Scientist: The target is the transcription antitermination protein NusB from Planctomycetota, with this sequence: MILEDTTSEEVVSGRAEPSTPPAAARSPSSERADTRRTGRILAMQILCQMDVRGDEAVGDLETLARESGASDAAALYAAVVLEAFRRQRRQVDQRITAESGNWALERISIVERNVIRVAVSELLGAGVPAKVAINEAIEIGKVFGGAESPRFINGVLDAVYTRVKDDVGITNGD

The starting minibinder is: MSVEELYYEYLKLSFQFLQDLEDSGDEDSEKIAKKYIKKLREIFGDAGEDKRKLFKSFVKDMYEYLKRIRRRRRRR

In silico complex, binder last:
């Protein structure tokens, strides 16, 4: 496919650290992936701050995005995820708790808990293919979590997705 | 270290900082911030001029967070 017009390359300057010349030019598809991942990481950062200092942290999204050099598209994606979480917070957290064994949500590390919240919010209402949401959460967990975080994230999200499909399948006429 | 590697190291530290703040509740937040600023300084110690700007912005963010926590406590 040569329709790179869908790349929107200008929206993928998520690091915005200036003038660091990459050894090779970045591809449009890599820049779109960076944009969405930056948006997920921004949402995750805000969610972590909400856990520590309360829901007022949501108001810092625009400032955080600017300071990280995130594109407007990345910041918008973070806002979409955060709004999806806010609308369904109770259900998101209940689904996570149900599939994470006997651990209270607060006993799950702040990184694991909040990357999973991003993914579950995407599964429930952000129009993201489930495989993409789960894979992105695992990849973010590889970078920012502990050694066992990718396995833990994968197990929880696979189980949540199965339950979500069952609920949606009832309404969709599986 | 590349800028990308430094950015990811900063993000790792920032999440650990928030984890420690969550674990400690409201107590010792200033000591926790100083701990992570020291760790951040060690990572950026040999970084070039452009990376020093990144370091300063991260330190500013940590102190702004502390100010907001203290303002909330005073309003109670």
């Amino acid at each position: 496919m040569i329709l790179e017009d869908t790349t929107s390359e200008e929206v993928v300057s998520g690091r915005a650290e200036p003038s660091t010349p990459p050894a090779a030019a970045r591809s449009p598809s890599s820049e779109r992936a960076d944009t969405r991942r930056t948006g997920r990481i921004l949402a995750m950062q805000i969610l972590c701050q909400m856990d520590v200092r309360g829901d007022e942290a949501v108001g810092d999204l625009e400032t955080l995005a600017r300071e990280s050099g995130a594109s407007d598209a990345a910041a918008l994606y973070a806002a979409v995820v955060l709004e999806a979480f806010r609308r369904q917070r109770r259900q998101v957290d209940q689904r996570i708790t149900a599939e994470s064994g006997n651990w209270a949500l607060e006993r799950i590390s702040i990184v694991e808990r909040n990357v999973i919240r991003v993914a579950v919010s995407e599964l429930l209402g952000a129009g993201v293919p489930a495989k993409v949401a789960i894979n992105e959460a695992i990849e973010i967990g590889k970078v920012f979590g502990g050694a066992e975080s990718p396995r833990f994230i994968n197990g929880v999200l696979d189980a949540v997705y199965t339950r979500v499909k069952d609920d949606v399948g009832i309404t969709n006429g599986d | 270290m590349s800028v990308e590697e430094l950015y990811y190291e900063y993000l790792k530290l920032s999440f650990q900082f928030l984890q420690d703040l969550e674990d400690s509740g409201d107590e010792d937040s200033e000591k926790i911030a100083k701990k992570y600023i020291k760790k951040l300084r060690e990572i950026f110690g040999d970084a070039g001029e452009d990376k020093r700007k990144l370091f300063k912005s991260f330190v500013k963010d940590m102190y702004e967070y502390l100010k907001r926590i203290r303002r909330r406590r005073r309003r109670r």

Colleague: All structures and binding changes here are computed predictions, not laboratory measurements.

Scientist: The first candidate makes Q19V and R68Q. The binder's Gln19 touches the target's Ser109 and Ile110, hydrogen-bonding to the Ile110 backbone, while Arg68 lies against the target's like-charged Arg53. What happens?

Colleague: Predicted binding is greatly reduced, and no reliable bound arrangement emerges. Valine's side chain cannot form that hydrogen bond, which may outweigh any relief from charge repulsion.

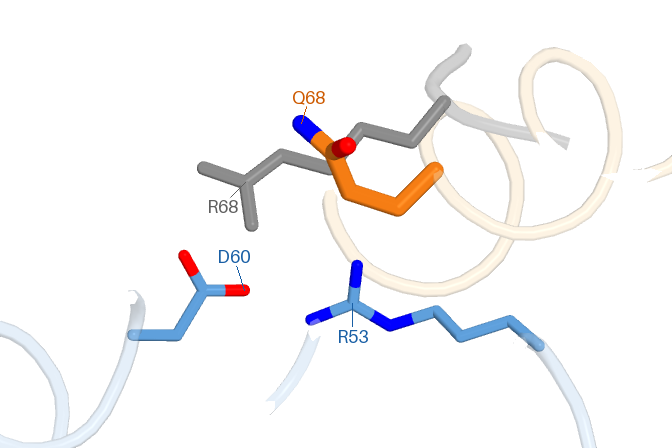
R68Q overlaid on the earlier pose near target Arg53 and Asp60, with the old side chain gray, the new one orange and target residues blue. These views use one predicted model apiece and draw its polar contacts as dashes; the description keeps to bonds found in a majority of the models.

Scientist: What about F15Y with R72H? The binder's Phe15 sits among the target's Met44, Gln45, Cys48, Val111 and Phe144, and Arg72 only grazes target Arg53 and Gly54.

Colleague: Again, predicted binding is sharply reduced, with no trustworthy placement. Tyrosine's hydroxyl may fit poorly in that largely hydrophobic pocket.

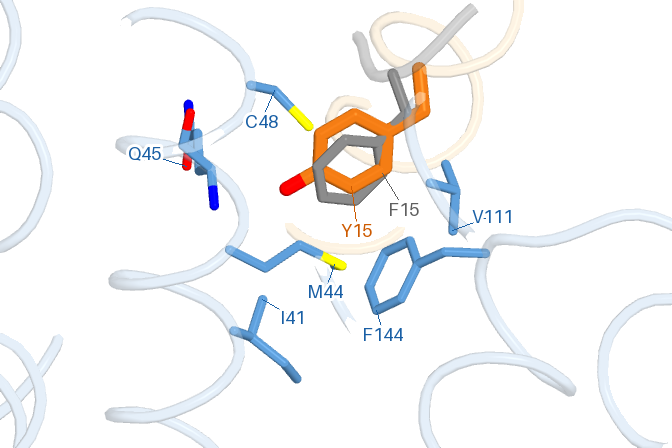
F15Y among target Met44, Gln45, Cys48, Val111 and Phe144.

Scientist: And E4D with L18G? The binder's Glu4 has no stable contact, while Leu18 rests on the target's Val52.

Colleague: Predicted binding is greatly reduced, leaving the complex uncertain. Glycine removes a hydrophobic side chain and tends to destabilize helices, so L18G is the likelier cause.

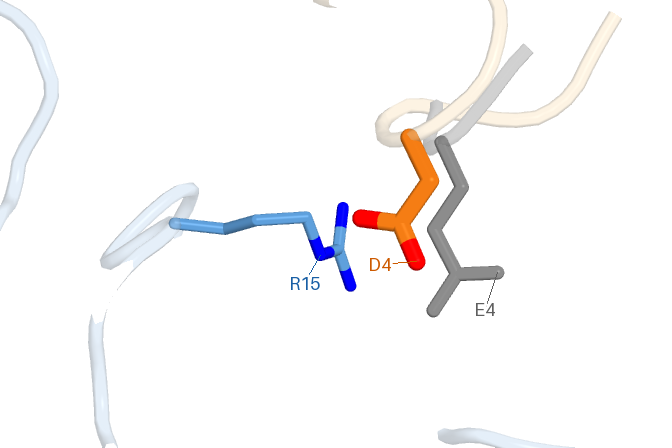
E4D overlaid on the earlier pose, with target Arg15.

Scientist: Take K12H and R72W. The binder's Lys12 lies across the target's Val143 and Phe144, and Arg72 brushes target Arg53 and Gly54.

Colleague: Predicted binding is reduced, without a dependable pose. Histidine may not reproduce the packing of lysine's long hydrocarbon stem, though the bulky tryptophan could also interfere.

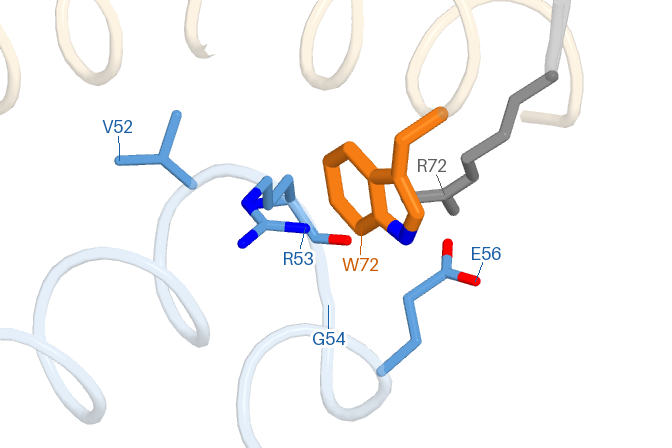
R72W near target Val52, Arg53, Gly54 and Glu56.

Scientist: Suppose F15Y comes with E22M and L54Q. Phe15 occupies the pocket, and Leu54 makes no lasting contact. Glu22, near the target's like-charged Asp51, touches its Ile110 and forms a salt bridge with its Arg113.

Colleague: Here predicted binding is reduced, and the placement is unresolved. Methionine cannot keep the salt bridge, and the tyrosine hydroxyl remains a suspect.

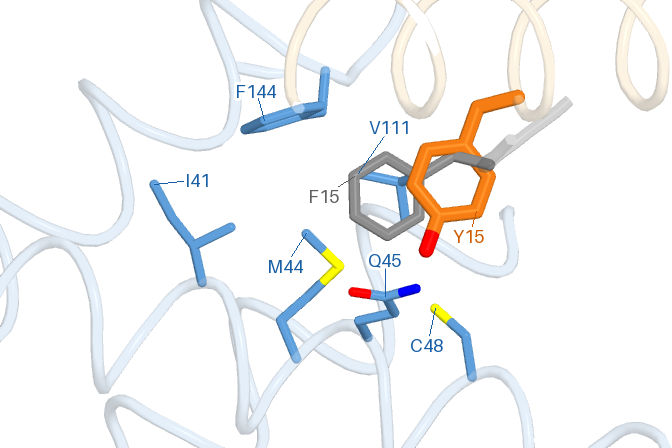
F15Y beside target Ile41, Met44, Cys48 and Phe144.

Scientist: How do L11K, F15I and L18Y fare? The binder's Leu11 meets the target's Gln45 and Phe144, Phe15 sits in the pocket, and Leu18 touches Val52.

Colleague: Predicted binding is heavily reduced, with no credible complex. Three hydrophobic contacts on the first helix change together. Burying lysine's charge could be costly, but so could the other two shapes.

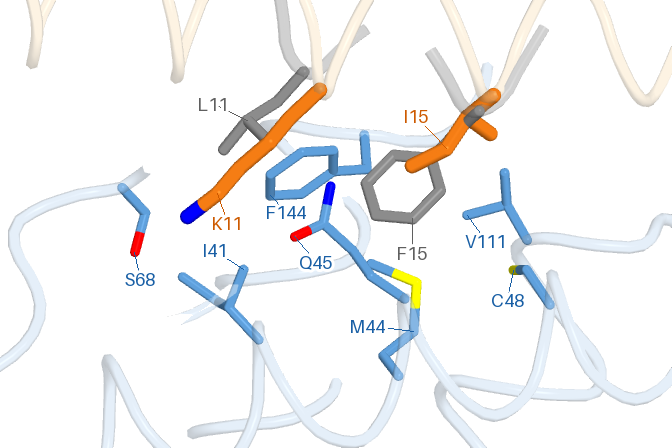
F15I and L11K near target Met44, Gln45, Cys48 and Phe144.

Scientist: Consider S14Q, F15L and K53R. Of these binder residues, only Phe15, in its pocket, consistently touches the target.

Colleague: Predicted binding is improved, so this replaces the starting design as the running best. Gln14 hydrogen-bonds to the target's Gln45, and Leu15 keeps contact with Met44, Cys48, Val111 and Phe144. The binder's new Arg53 has no regular partner. Glutamine's longer reach and leucine's fit may both help, but neither is tested alone.

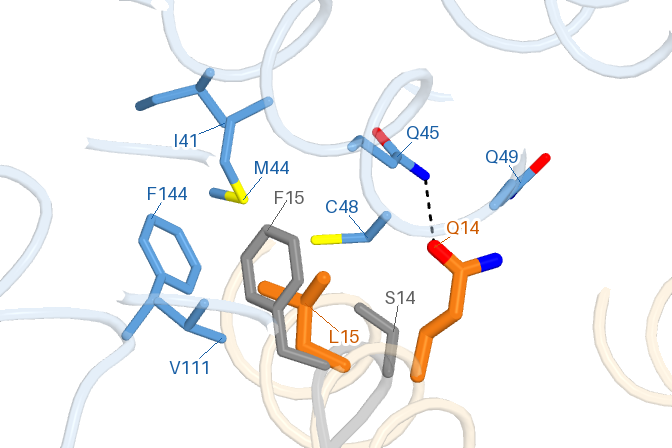
F15L and S14Q with target Met44, Gln45, Cys48, Gln49, Val111 and Phe144.

Scientist: From there, what do Y7D and I69T do? The binder's Tyr7 hydrogen-bonds to the target's Gln45 and lies against Glu67 and Ser68, while Ile69 touches Val52.

Colleague: Predicted binding is reduced. Asp7 hardly reaches Ser68, Thr69 loses Val52, and the binder shifts, bringing its Leu6 onto the target. The smaller, more polar side chains probably give up useful packing along with the hydrogen bond.

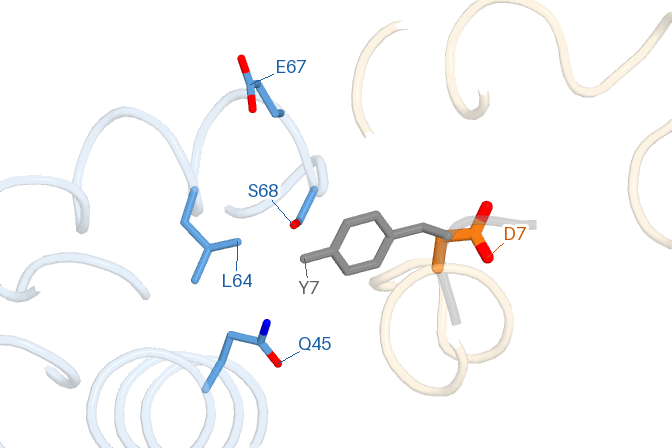
Y7D near target Gln45, Leu64, Glu67 and Ser68.

Scientist: What of L11F and R68Q? Leu11 contacts the target's Gln45 and Phe144, and Arg68 leans on the target's Arg53.

Colleague: With that pair, predicted binding is reduced. Phe11 adds contact with target Met44 and Gln68 still touches target Arg53, but Tyr7 loses its hydrogen bond to Gln45. The ring may disturb its neighbors, although R68Q could contribute, having now appeared in two setbacks.

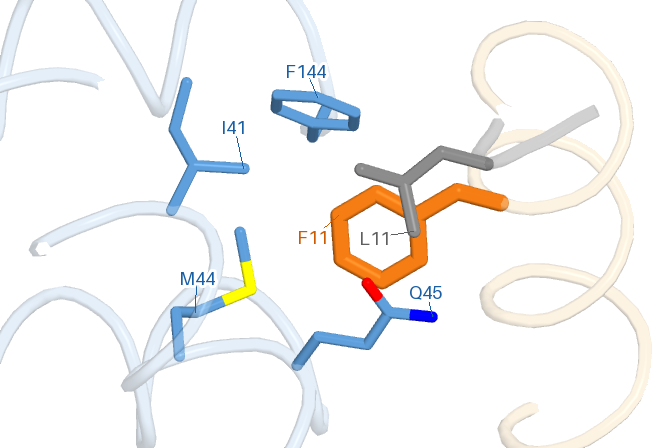
L11F among target Ile41, Met44, Gln45 and Phe144.

Scientist: And K12L with L15M? Lys12 covers the target's Val143 and Phe144, while Leu15 meets Met44, Cys48, Val111 and Phe144.

Colleague: Predicted binding is greatly reduced. Met15 keeps the same partners, and Leu12 retains Phe144 but loses Val143. So small a difference in contacts does not explain so large a drop.

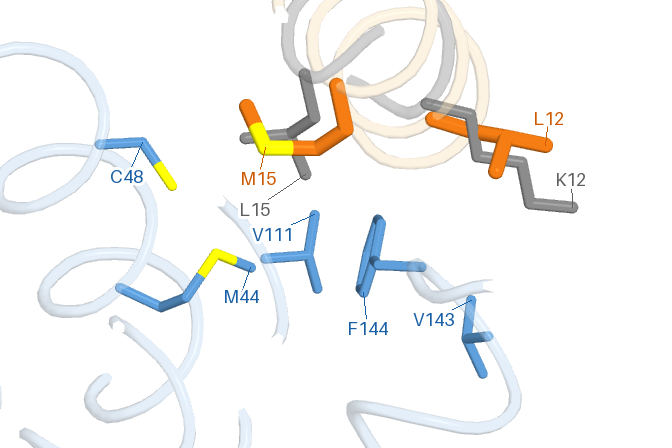
L15M and K12L with target Met44, Cys48, Val111, Val143 and Phe144.

Scientist: What follows from E4K and Y65E? Glu4 has no settled contact, and Tyr65, on the third helix, rests against the target's Gln49 and Arg53.

Colleague: Predicted binding is improved, and both changes enter the running best. Lys4 stays uninvolved, while Glu65 lies against the target's Arg53. The binder's Asp61 gains a salt bridge to that arginine, and Tyr8 picks up target Val143. Negative charge plausibly suits the arginine's surroundings, though E4K may share the credit.

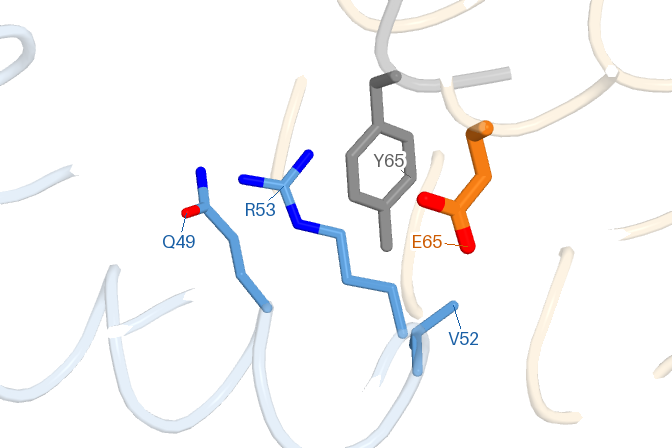
Y65E beside target Gln49, Val52 and Arg53.

Scientist: How about Y10F and L18F? Tyr10 skims the target's Gln45 and Glu67, and Leu18 now touches Cys48, Gln49 and Val52.

Colleague: Predicted binding is essentially unchanged, so the running best stands. Phe10 still skims Gln45, and Phe18 keeps leucine's partners while adding Ile110, but Tyr8 loses Val143. Position 18 seems to have room for a ring, without evident benefit.

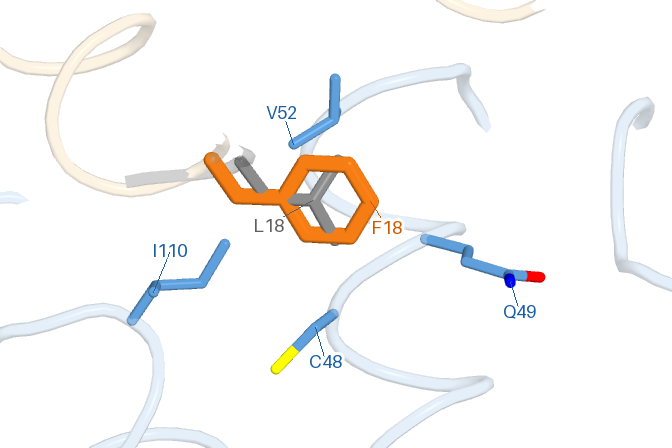
L18F against target Cys48, Gln49, Val52 and Ile110.

Scientist: Take E22L with E65R. Glu22 pairs with the target's Arg113 close to Asp51, and Glu65 touches the target's Arg53.

Colleague: This time predicted binding is reduced. Leu22 only brushes Ile110 and Arg113, Arg65 moves onto Val52, and Asp61 loses its bridge to target Arg53. Removing acidic partners from both target arginines is the likely cost.

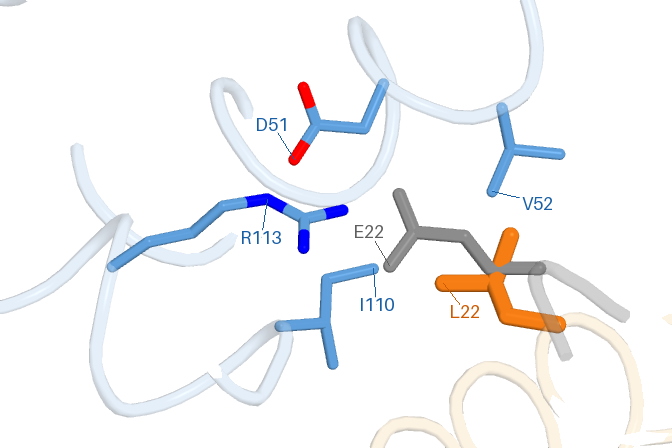
E22L near target Asp51, Val52, Ile110 and Arg113.

Scientist: What about L11Q and L15A? Both leucines touch the target's Phe144, with Leu11 also on Gln45 and Leu15 on Met44, Cys48 and Val111.

Colleague: Predicted binding is sharply reduced. Gln11 keeps its partners and hydrogen-bonds to Gln45, but Ala15 scarcely reaches Ile110 and Val111. The binder shifts, losing Tyr8's contact with target Ile41 and the Asp61 salt bridge. Alanine probably leaves the pocket underfilled, and new hydrogen bonds do not compensate.

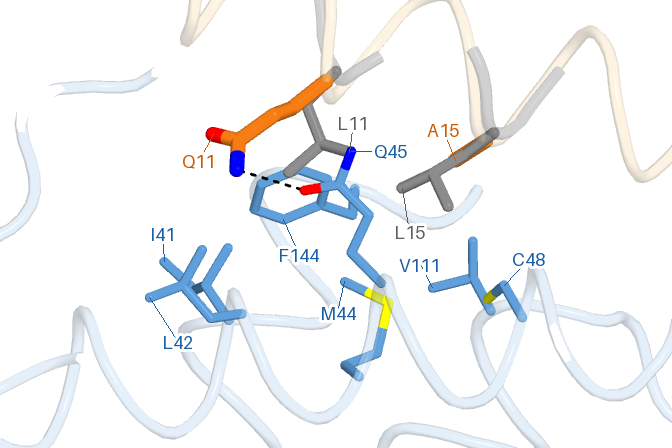
L11Q and L15A with target Met44, Gln45, Cys48, Val111 and Phe144.

Scientist: And L15M, S57N and R68E? Leu15 fills the pocket, Ser57 hydrogen-bonds to the target's Glu67, and Arg68 adjoins the target's Arg53.

Colleague: Predicted binding is reduced. Met15 trades Phe144 for Gln45, Asn57 barely meets Glu67, and Lys12 loses Val143. Glu68 touches target Arg53 without forming a salt bridge. Methionine may fit less well than leucine, but the lost hydrogen bond could matter too.

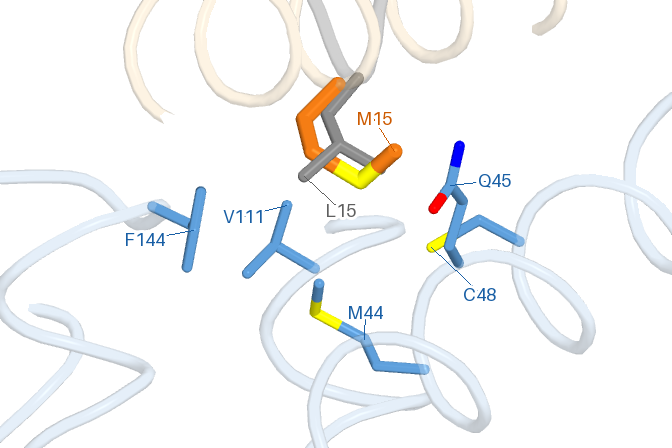
L15M among target Met44, Gln45, Cys48, Val111 and Phe144.

Scientist: What do S57Y and F58I bring? Ser57 has that hydrogen bond to the target's Glu67, and Phe58 has no persistent contact.

Colleague: Predicted binding is improved, making this the running best. Tyr57 spreads over the target's Thr63, Leu64 and Glu67, while Ile58 stays out of contact. Tyr10 gains a hydrogen bond to target Gln45, and the binder's Arg53 forms a salt bridge with Glu67. The ring's broad packing probably outweighs serine's bond, though F58I may help indirectly.

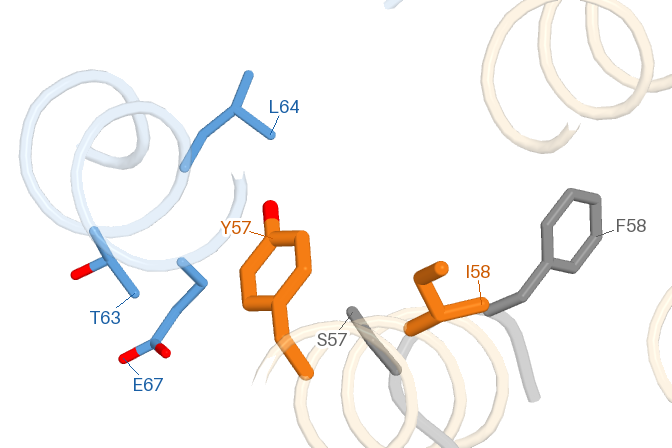
S57Y and F58I with target Thr63, Leu64 and Glu67.

Scientist: Which design is best overall?

Colleague: That one, carrying E4K, S14Q, F15L, K53R, S57Y, F58I and Y65E. Its interface is confidently modelled, and predicted binding is greatly improved over the start. Its sequence is: MSVKELYYEYLKLQLQFLQDLEDSGDEDSEKIAKKYIKKLREIFGDAGEDKRRLFKYIVKDMYEELKRIRRRRRRR

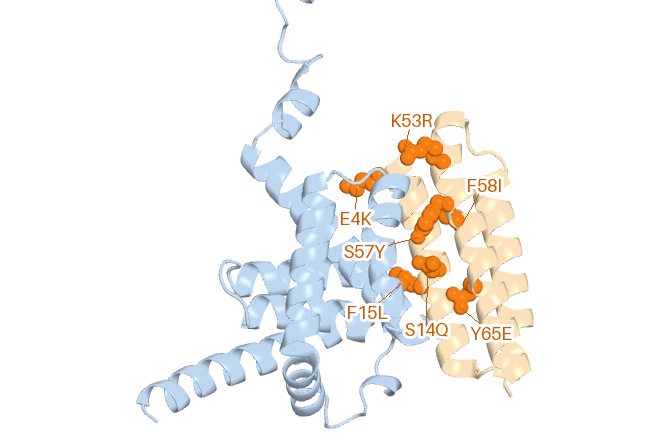
The final complex, with the target pale blue, the binder pale orange and side chains that differ from the start as orange spheres.

Scientist: So what does this target want from a binder?

Colleague: The changes come in groups, so individual preferences are inferences. The predictions favor a hydrophobic face on the first helix: Leu15 in the pocket of target Met44, Cys48, Val111 and Phe144, with Tyr8, Leu11 and the stem of Lys12 also on Phe144, and leucine or phenylalanine at 18 against Val52. Around that face, they favor hydrogen bonds from Tyr7, Tyr10 and Gln14 to the target's Gln45, and from Gln19 to its Ile110 backbone.

They also favor complementary charges: Glu22 for the target's Arg113, Asp61 and Glu65 for its Arg53, and the binder's own Arg53 for target Glu67, with Tyr57 packed alongside.

They argue against tyrosine, methionine or alanine at 15, charge or extra bulk at 11, glycine at 18, and stripping away the acidic partners of the target's arginines. Even Arg68, despite facing a like charge, seems worth keeping, since every candidate that replaces it has reduced predicted binding.